User: The target is a DUF3539 family protein from Cyanobacteriota, and the binder is a 92-residue minibinder.

Target sequence: MSETYLNHPTFGLLFRVCVVDENKELFTTLYAQRLFFLVTTRGDGITCEPIGRADARFLVENRLRVLRRMGQSQEYDQLVVIHQRTF

Starting binder sequence: SLQEQIYRSLFEAARVYTRNEDYDAALVVLEQMEDHVKKYGADKKIARKALKVIRKVKKLVRKQAKKGGPPSKELRKAMKALRKAMKALAAQ

Computed backbone of the complex, before any changes:
């Protein structure tokens, strides 16, 4: 079960937005001017790569299309709310 | 060290957001960078020099944000100076 929050030593508390790939998840800050990070999990650690707002929005919208296609209605509905509040 | 990692993370985020024309996010990072240098910059001369560069980058980012589009040549030069300033802080 992946964590909903991540403490970044530089940027503080990050909130998990969605899965992007098998080992990649999108995180964002909780403050009004949002920063976005692509978090990659490897065997011995994690990395956090800053990404732009437009790229983050594209990743979420792509995930929504995948979830709809898979019939994952609960996860889809949860991510729609996050998308509306974030972008 | 932790401070070294923090300076690297701050610069990398500022670089990525500026390059992606996400200037509001770049300004958030630059504000955090300025506050961090004021609070934790051990060498007074290195910190003062870094603060001058940060403030210059902030002004150029604000100007570019109003204009729109990709970073100007001036802003790209200032980002290179910022990289050097953050490296100097990380090495202190």
């Amino acid at each position: 079960m992946s964590e909903t929050y991540l403490n970044h030593p530089t940027f503080g508390l990050l909130f998990r937005v969605c899965v992007v790939d098998e080992n990649k998840e999108l995180f964002t800050t909780l403050y009004a001017q949002r920063l976005f990070f692509l978090v990659t999990t490897r065997g011995d650690g994690i990395t956090c790569e800053p990404i732009g707002r437009a790229d983050a929005r594209f990743l979420v919208e792509n995930r929504l299309r995948v979830l709809r296609r898979m019939g994952q209605s609960q996860e889809y509905d949860q991510l729609v709310v996050i998308h509306q509040r974030t972008f | 060290s932790l401070q070294e990692q923090i300076y690297r993370s701050l610069f990398e985020a500022a670089r990525v957001y500026t390059r992606n024309e996400d200037y509001d996010a770049a300004l958030v990072v630059l504000e955090q960078m300025e506050d961090h240098v004021k609070k934790y910059g051990a060498d007074k001369k290195i910190a003062r020099k870094a603060l001058k560069v940060i403030r210059k980058v902030k002004k150029l980012v604000r100007k570019q944000a109003k204009k729109g589009g990709p970073p100007s040549k001036e802003l790209r030069k200032a980002m290179k100076a910022l990289r050097k300033a953050m490296k100097a802080l990380a090495a202190q």

Where does the binder sit?

Model: The site is mostly loops and strands, including the target's T10 and F11, the stretch from Y31 to F37, and the run from E49 to R53. The binder's first helix lies across the target's T10, F11 and P50, while its second meets Q33 and L35. Each effect comes from rating a predicted interface, so structures and outcomes alike are computed, not measured.

User: With the starting binder as the working design, what does V16L do?

Model: Computed binding goes down sharply. The binder's V16, in the first helix, rests against the target's P50, and with leucine the prediction cannot place the binder reliably. The longer side chain may not fit the space.

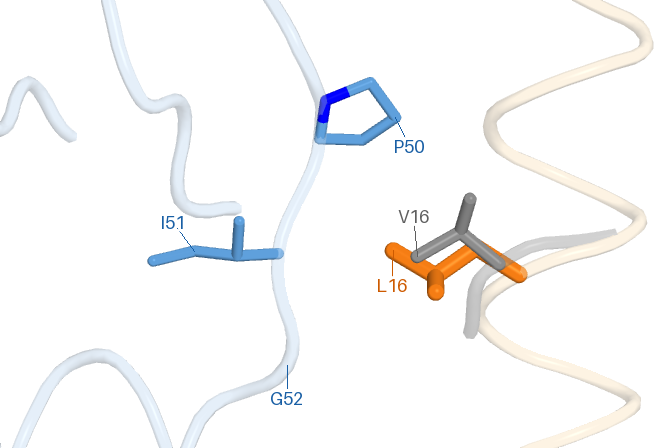
V16L near the target's P50, I51 and G52, with the old side chain gray, the new one orange and target residues blue. These views use one predicted model apiece and draw its polar contacts as dashes; the text goes by what most predictions agree on, which may be fewer bonds.

User: What about Y17W, next door?

Model: This mutant scores far below the working design. The binder's Y17 lies against the target's L35, P50, I51 and G52 and hydrogen-bonds to the backbone of F36 and I51. Tryptophan is bulkier and lacks the hydroxyl, which may explain why no dependable complex emerges.

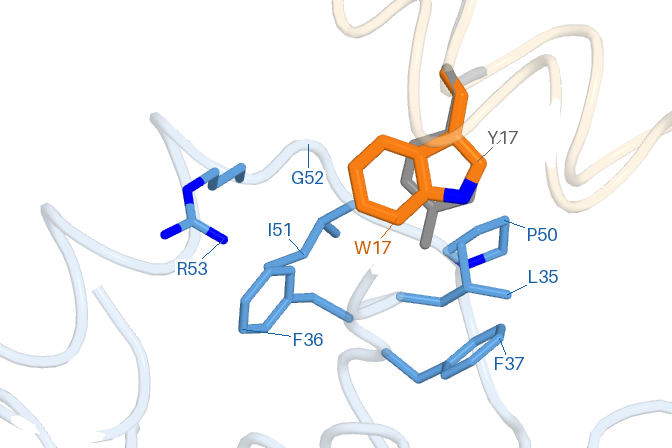
Y17W laid onto the earlier pose, with the target's L35, F36 and P50 to R53.

User: And S9W?

Model: Computed binding drops steeply. The binder's S9, earlier in the first helix, touches the target's T10. With tryptophan the docking is uncertain, perhaps because the large ring crowds that loop.

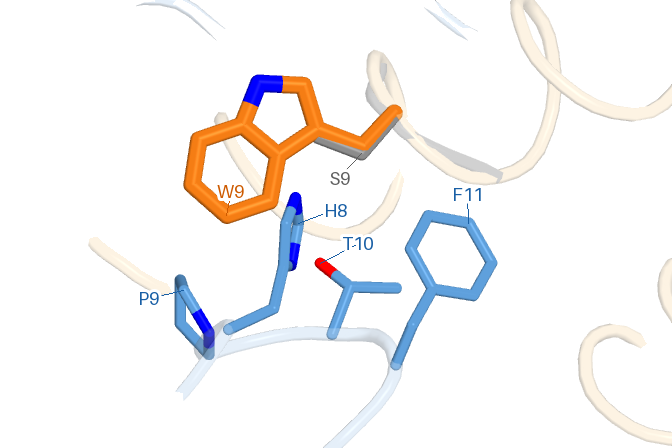
S9W laid onto the earlier pose, beside the target's H8 to F11.

User: How does A13Q fare?

Model: It scores far lower. The methyl group of the binder's A13 sits against the target's F11 and P50. Glutamine probably pushes too long and polar a group into this hydrophobic spot, and the mutant has no reliable placement.

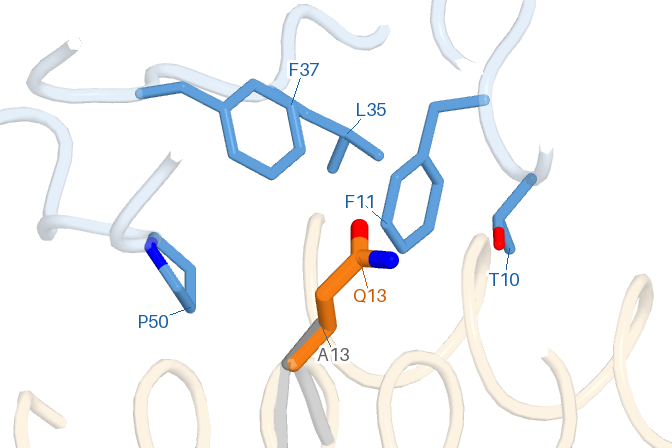
A13Q laid onto the earlier pose, near the target's F11, F37 and P50.

User: What happens with V16M?

Model: Computed binding goes far down. Valine's contact with the target's P50 gives way to an uncertain arrangement. Methionine, like leucine, is hydrophobic, so that property alone seems insufficient here.

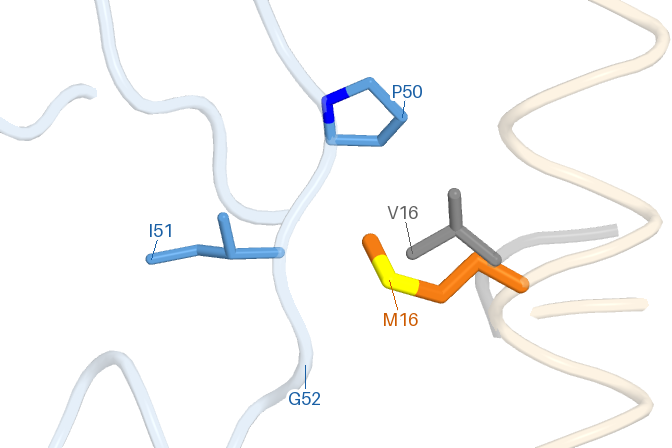
V16M beside the target's P50, I51 and G52.

User: What does Y17S do?

Model: The mutant falls far below the working design, with no trustworthy pose. Serine keeps a hydroxyl, but is presumably too short to reach the target's F36 backbone or replace the ring between L35 and P50.

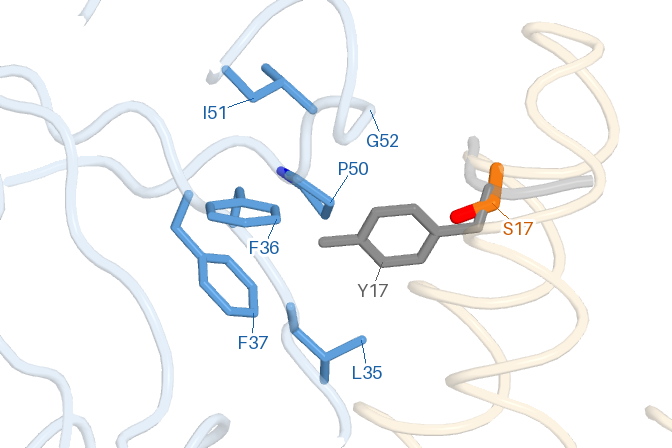
Y17S with the target's L35 to F37 and P50 to G52.

User: And Y17G?

Model: Computed binding again goes down heavily. Glycine removes the side chain that supplies tyrosine's packing and hydrogen bonds, and it may also loosen the helix. The binder's position is left unresolved.

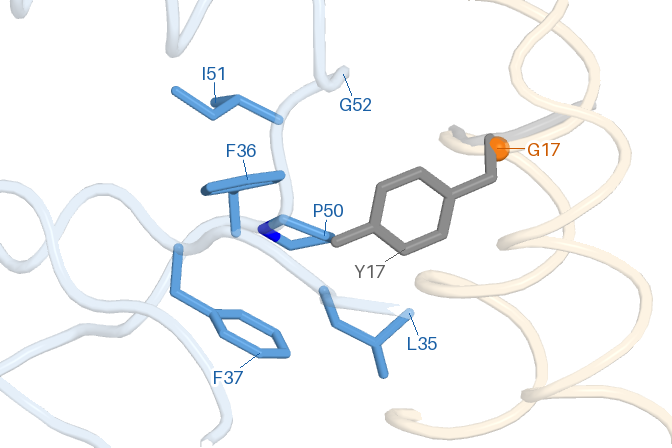
Y17G laid onto the earlier pose, with the target's L35 to F37 and P50 to G52.

User: How about A13G?

Model: It scores below the working design, though by less than A13Q. The methyl that meets the target's F11 and P50 is gone, and the docking becomes doubtful. Alanine seems to fill a small space while also supporting the helix.

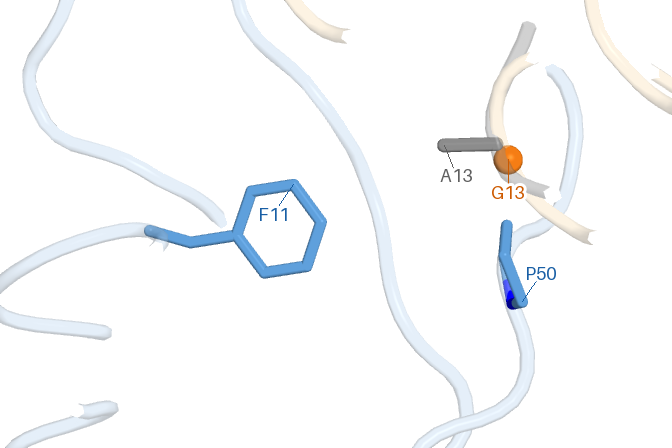
A13G beside the target's F11 and P50.

User: What does E12K do?

Model: Computed binding goes up, and this mutant becomes the working design. In the first helix, the binder's E12 only leans on the target's P50, whereas lysine keeps that contact and forms a salt bridge with E49. Elsewhere, the binder's V16 and N20 gain contacts with the target's I51 and G52, respectively, and its Q32 loses a hydrogen bond to the target's Y31. Charge pairing is a possible contributor, but several contacts shift together.

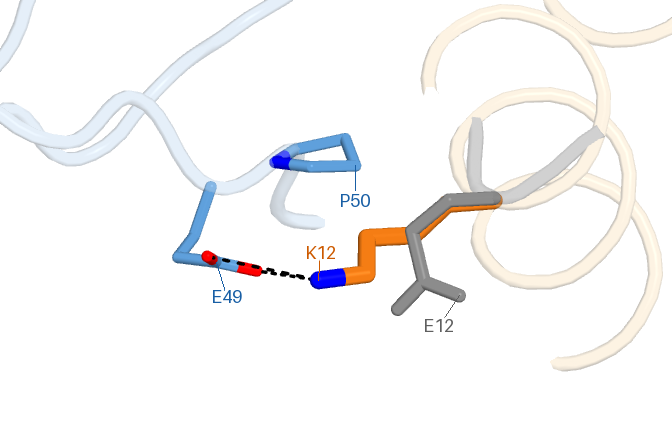
E12K beside the target's E49 and P50.

User: On that background, what about V16N?

Model: It scores far lower. Valine now touches the target's P50 and I51, while asparagine yields no convincing complex. It is close in size, but a polar amide probably suits these nonpolar neighbours poorly.

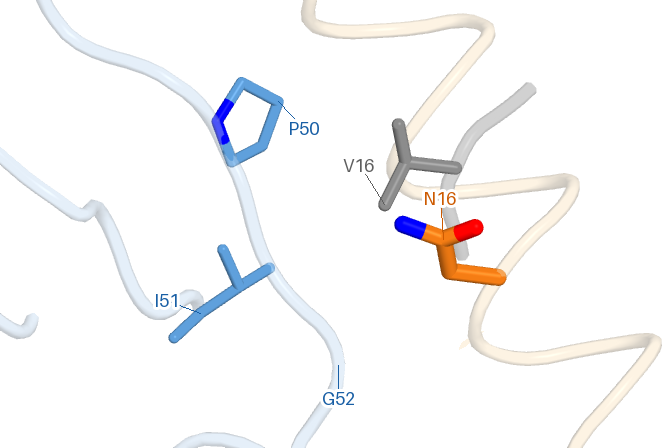
V16N near the target's P50, I51 and G52.

User: And N20S?

Model: Computed binding rises sharply, so S20 joins K12 in the working design. The binder's N20, at the end of the first helix, presses on the target's G52, whereas serine only grazes G52 and D55. The binder's Y17 gains packing with the target's I51, its D22 with R53, and its Q32 hydrogen-bonds to the target's T10 backbone, although its V16 leaves I51. A smaller residue may let the surrounding interface settle.

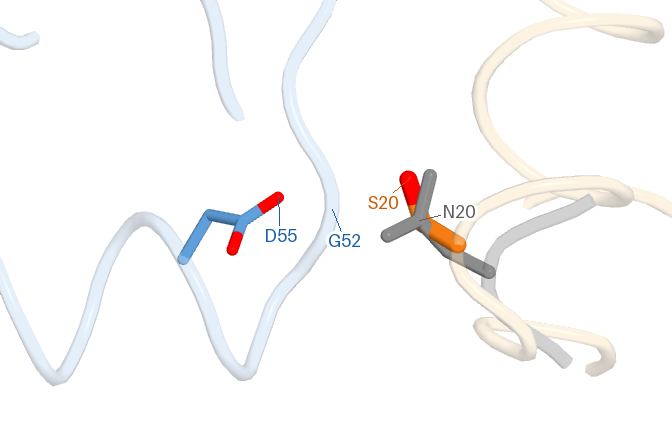
N20S beside the target's G52 and D55.

User: What happens with K12D?

Model: Computed binding is essentially unchanged, and the working design keeps K12. Aspartate loses the salt bridge to the target's E49 and only brushes P50. The bridge therefore looks dispensable here, and the contacts do not fully explain lysine's earlier advantage over glutamate.

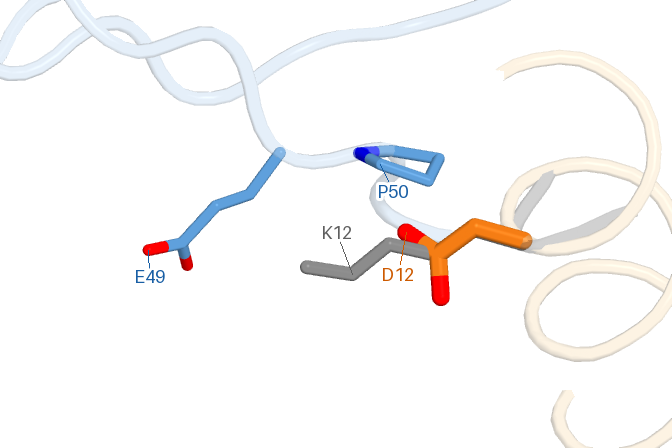
K12D near the target's E49 and P50.

User: How does S20M fare?

Model: It scores far below the working design. The binder adopts a different pose, with methionine against the target's L35 instead of near G52 and D55. That suggests a long side chain has no room in the previous arrangement.

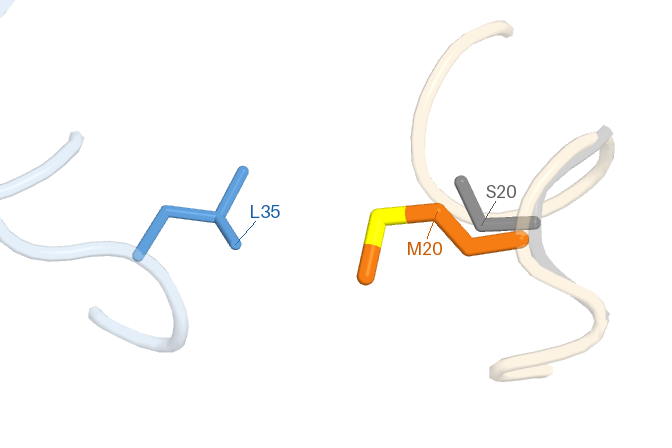
S20M and the target's L35, with the old binder laid onto the new pose.

User: What does V16L do now that K12 and S20 are present?

Model: Computed binding goes down sharply, as before. Valine still rests on the target's P50, and leucine again leaves the docking unsettled. The preference for a compact shape appears to hold in both backgrounds.

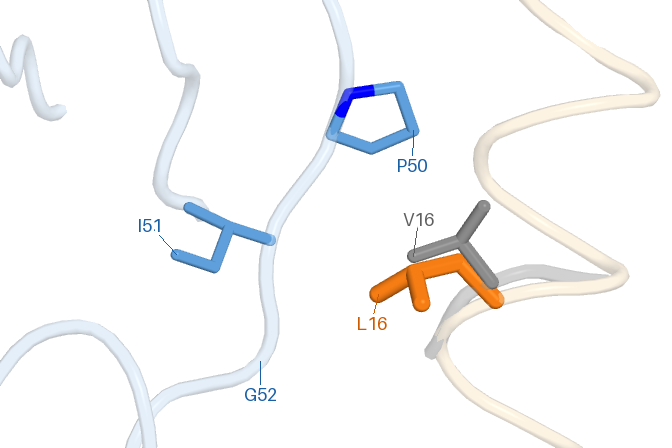
V16L with the target's P50, I51 and G52.

User: And S20L?

Model: This mutant scores much lower. Leucine only skims the target's I51 and G52, but other contacts shift. The binder's D22 loses its hydrogen bond to the target's R53 backbone, and its L10 and Y17 part from the target's F11 and G52, respectively. New contacts, including hydrogen bonds to the target's I51 and Y31, do not compensate. Bulk here probably disturbs the seating of the helix.

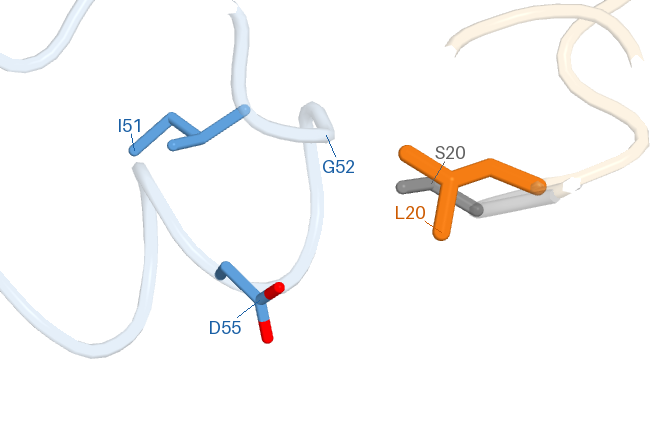
S20L near the target's I51, G52 and D55.

User: What about D22Q, in the loop between the first two helices?

Model: Computed binding falls a long way. Glutamine keeps aspartate's packing and backbone hydrogen bond with the target's R53, and also touches G52. However, the binder's Y17 loses the target's P50 and G52, and its V28 loses L35, despite new contacts with the target's I51. The longer side chain may preserve its own bond at the expense of nearby packing.

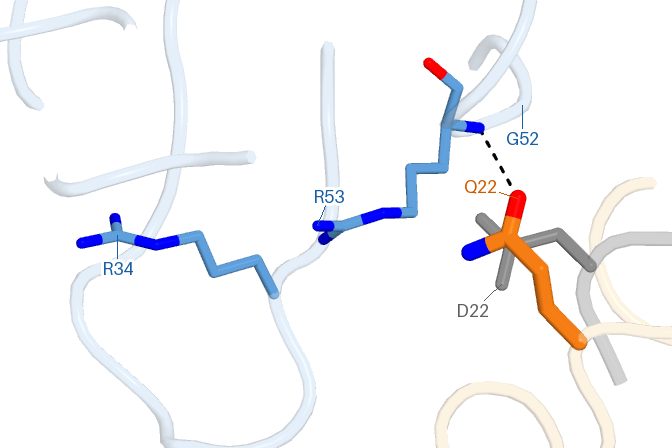
D22Q with the target's R34, G52 and R53.

User: What does A13K do?

Model: It lands far below the working design. Alanine's fit against the target's F11 and P50 is replaced by no credible pose. As with glutamine, a long side chain seems hard to accommodate, and this one also carries a charge.

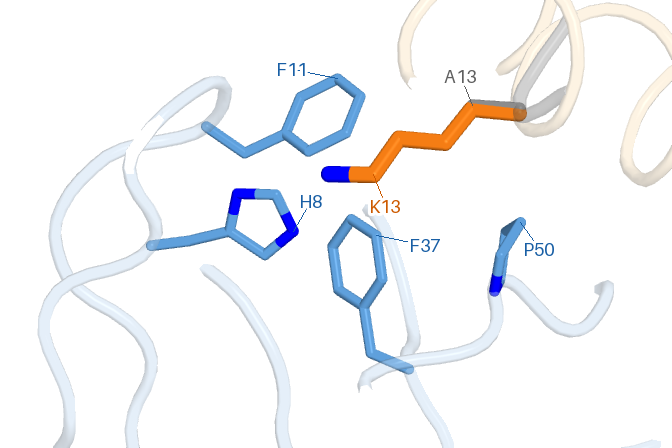
A13K laid onto the earlier pose, near the target's H8, F11, F37 and P50.

User: How about S9D?

Model: Computed binding goes up, and the replacement is carried into the working design. Serine simply touches the target's T10, while aspartate hydrogen-bonds to it and lies against both T10 and F11. A short hydrogen-bond acceptor plausibly suits the threonine without the crowding suspected for tryptophan.

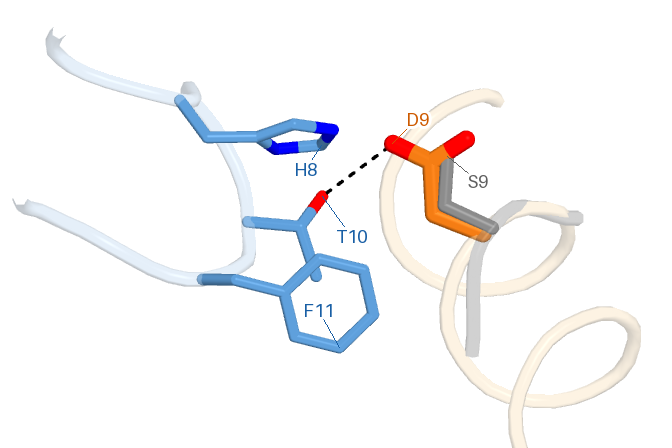
S9D beside the target's H8, T10 and F11.

User: And Y17E?

Model: The mutant scores below the working design. Of tyrosine's partners on the target, glutamate retains only L35, losing P50, I51, G52 and the hydrogen bond to F36. The binder's A13 also parts from the target's P50, and its D22 from R53. A flexible, charged group apparently cannot stand in for the ring.

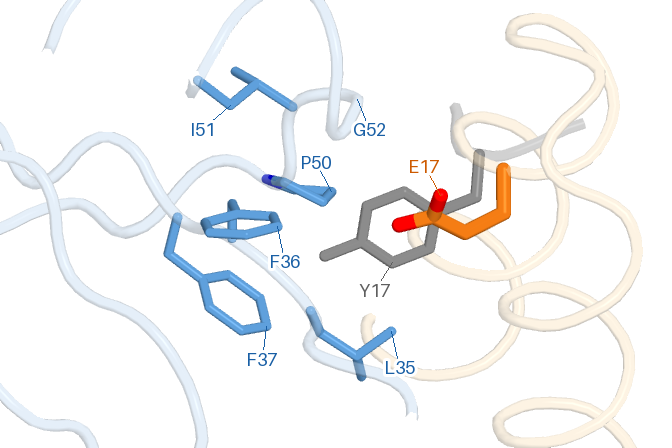
Y17E with the target's L35 to F37 and P50 to G52.

User: Which design ranks highest overall?

Model: The one carrying S9D, E12K and N20S, which scores far above the start and has a confidently predicted interface.

Its sequence: SLQEQIYRDLFKAARVYTRSEDYDAALVVLEQMEDHVKKYGADKKIARKALKVIRKVKKLVRKQAKKGGPPSKELRKAMKALRKAMKALAAQ

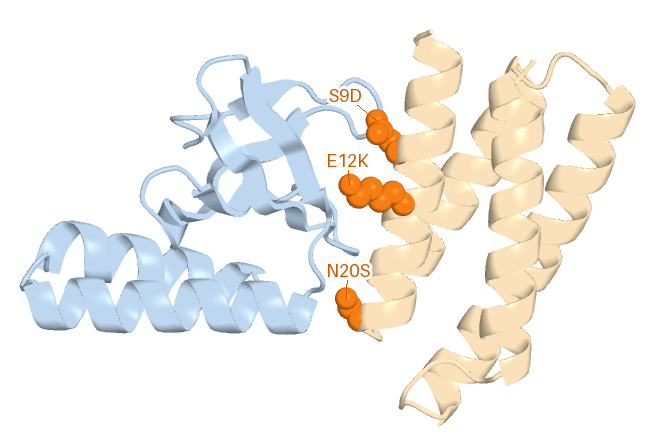
The whole final complex, with the target pale blue, the binder pale orange and the side chains that differ from the start as orange spheres.

User: So what does this target want from a binder?

Model: The predictions favor a closely fitted first helix, with the binder's A13, V16 and Y17 gathered around the target's P50. Position 13 suits alanine's single methyl, and position 16 a compact, nonpolar valine. Position 17 suits tyrosine, which combines broad packing with a hydrogen bond to the target's F36 backbone.

Around that core, the predictions favor aspartate at binder position 9 to bond with the target's T10, a small serine at 20 near the target's G52, and aspartate at 22 against the target's R53 backbone. Position 12 is more tolerant, with lysine and aspartate scoring alike. The binder's second helix adds V28 and V29 against the target's L35, though no mutant tests them.

The replacements to avoid, by these predictions, are bulky side chains at 9, 13 or 20, glycine at 13, longer or polar residues at 16, glutamine at 22, and trading away the tyrosine at 17.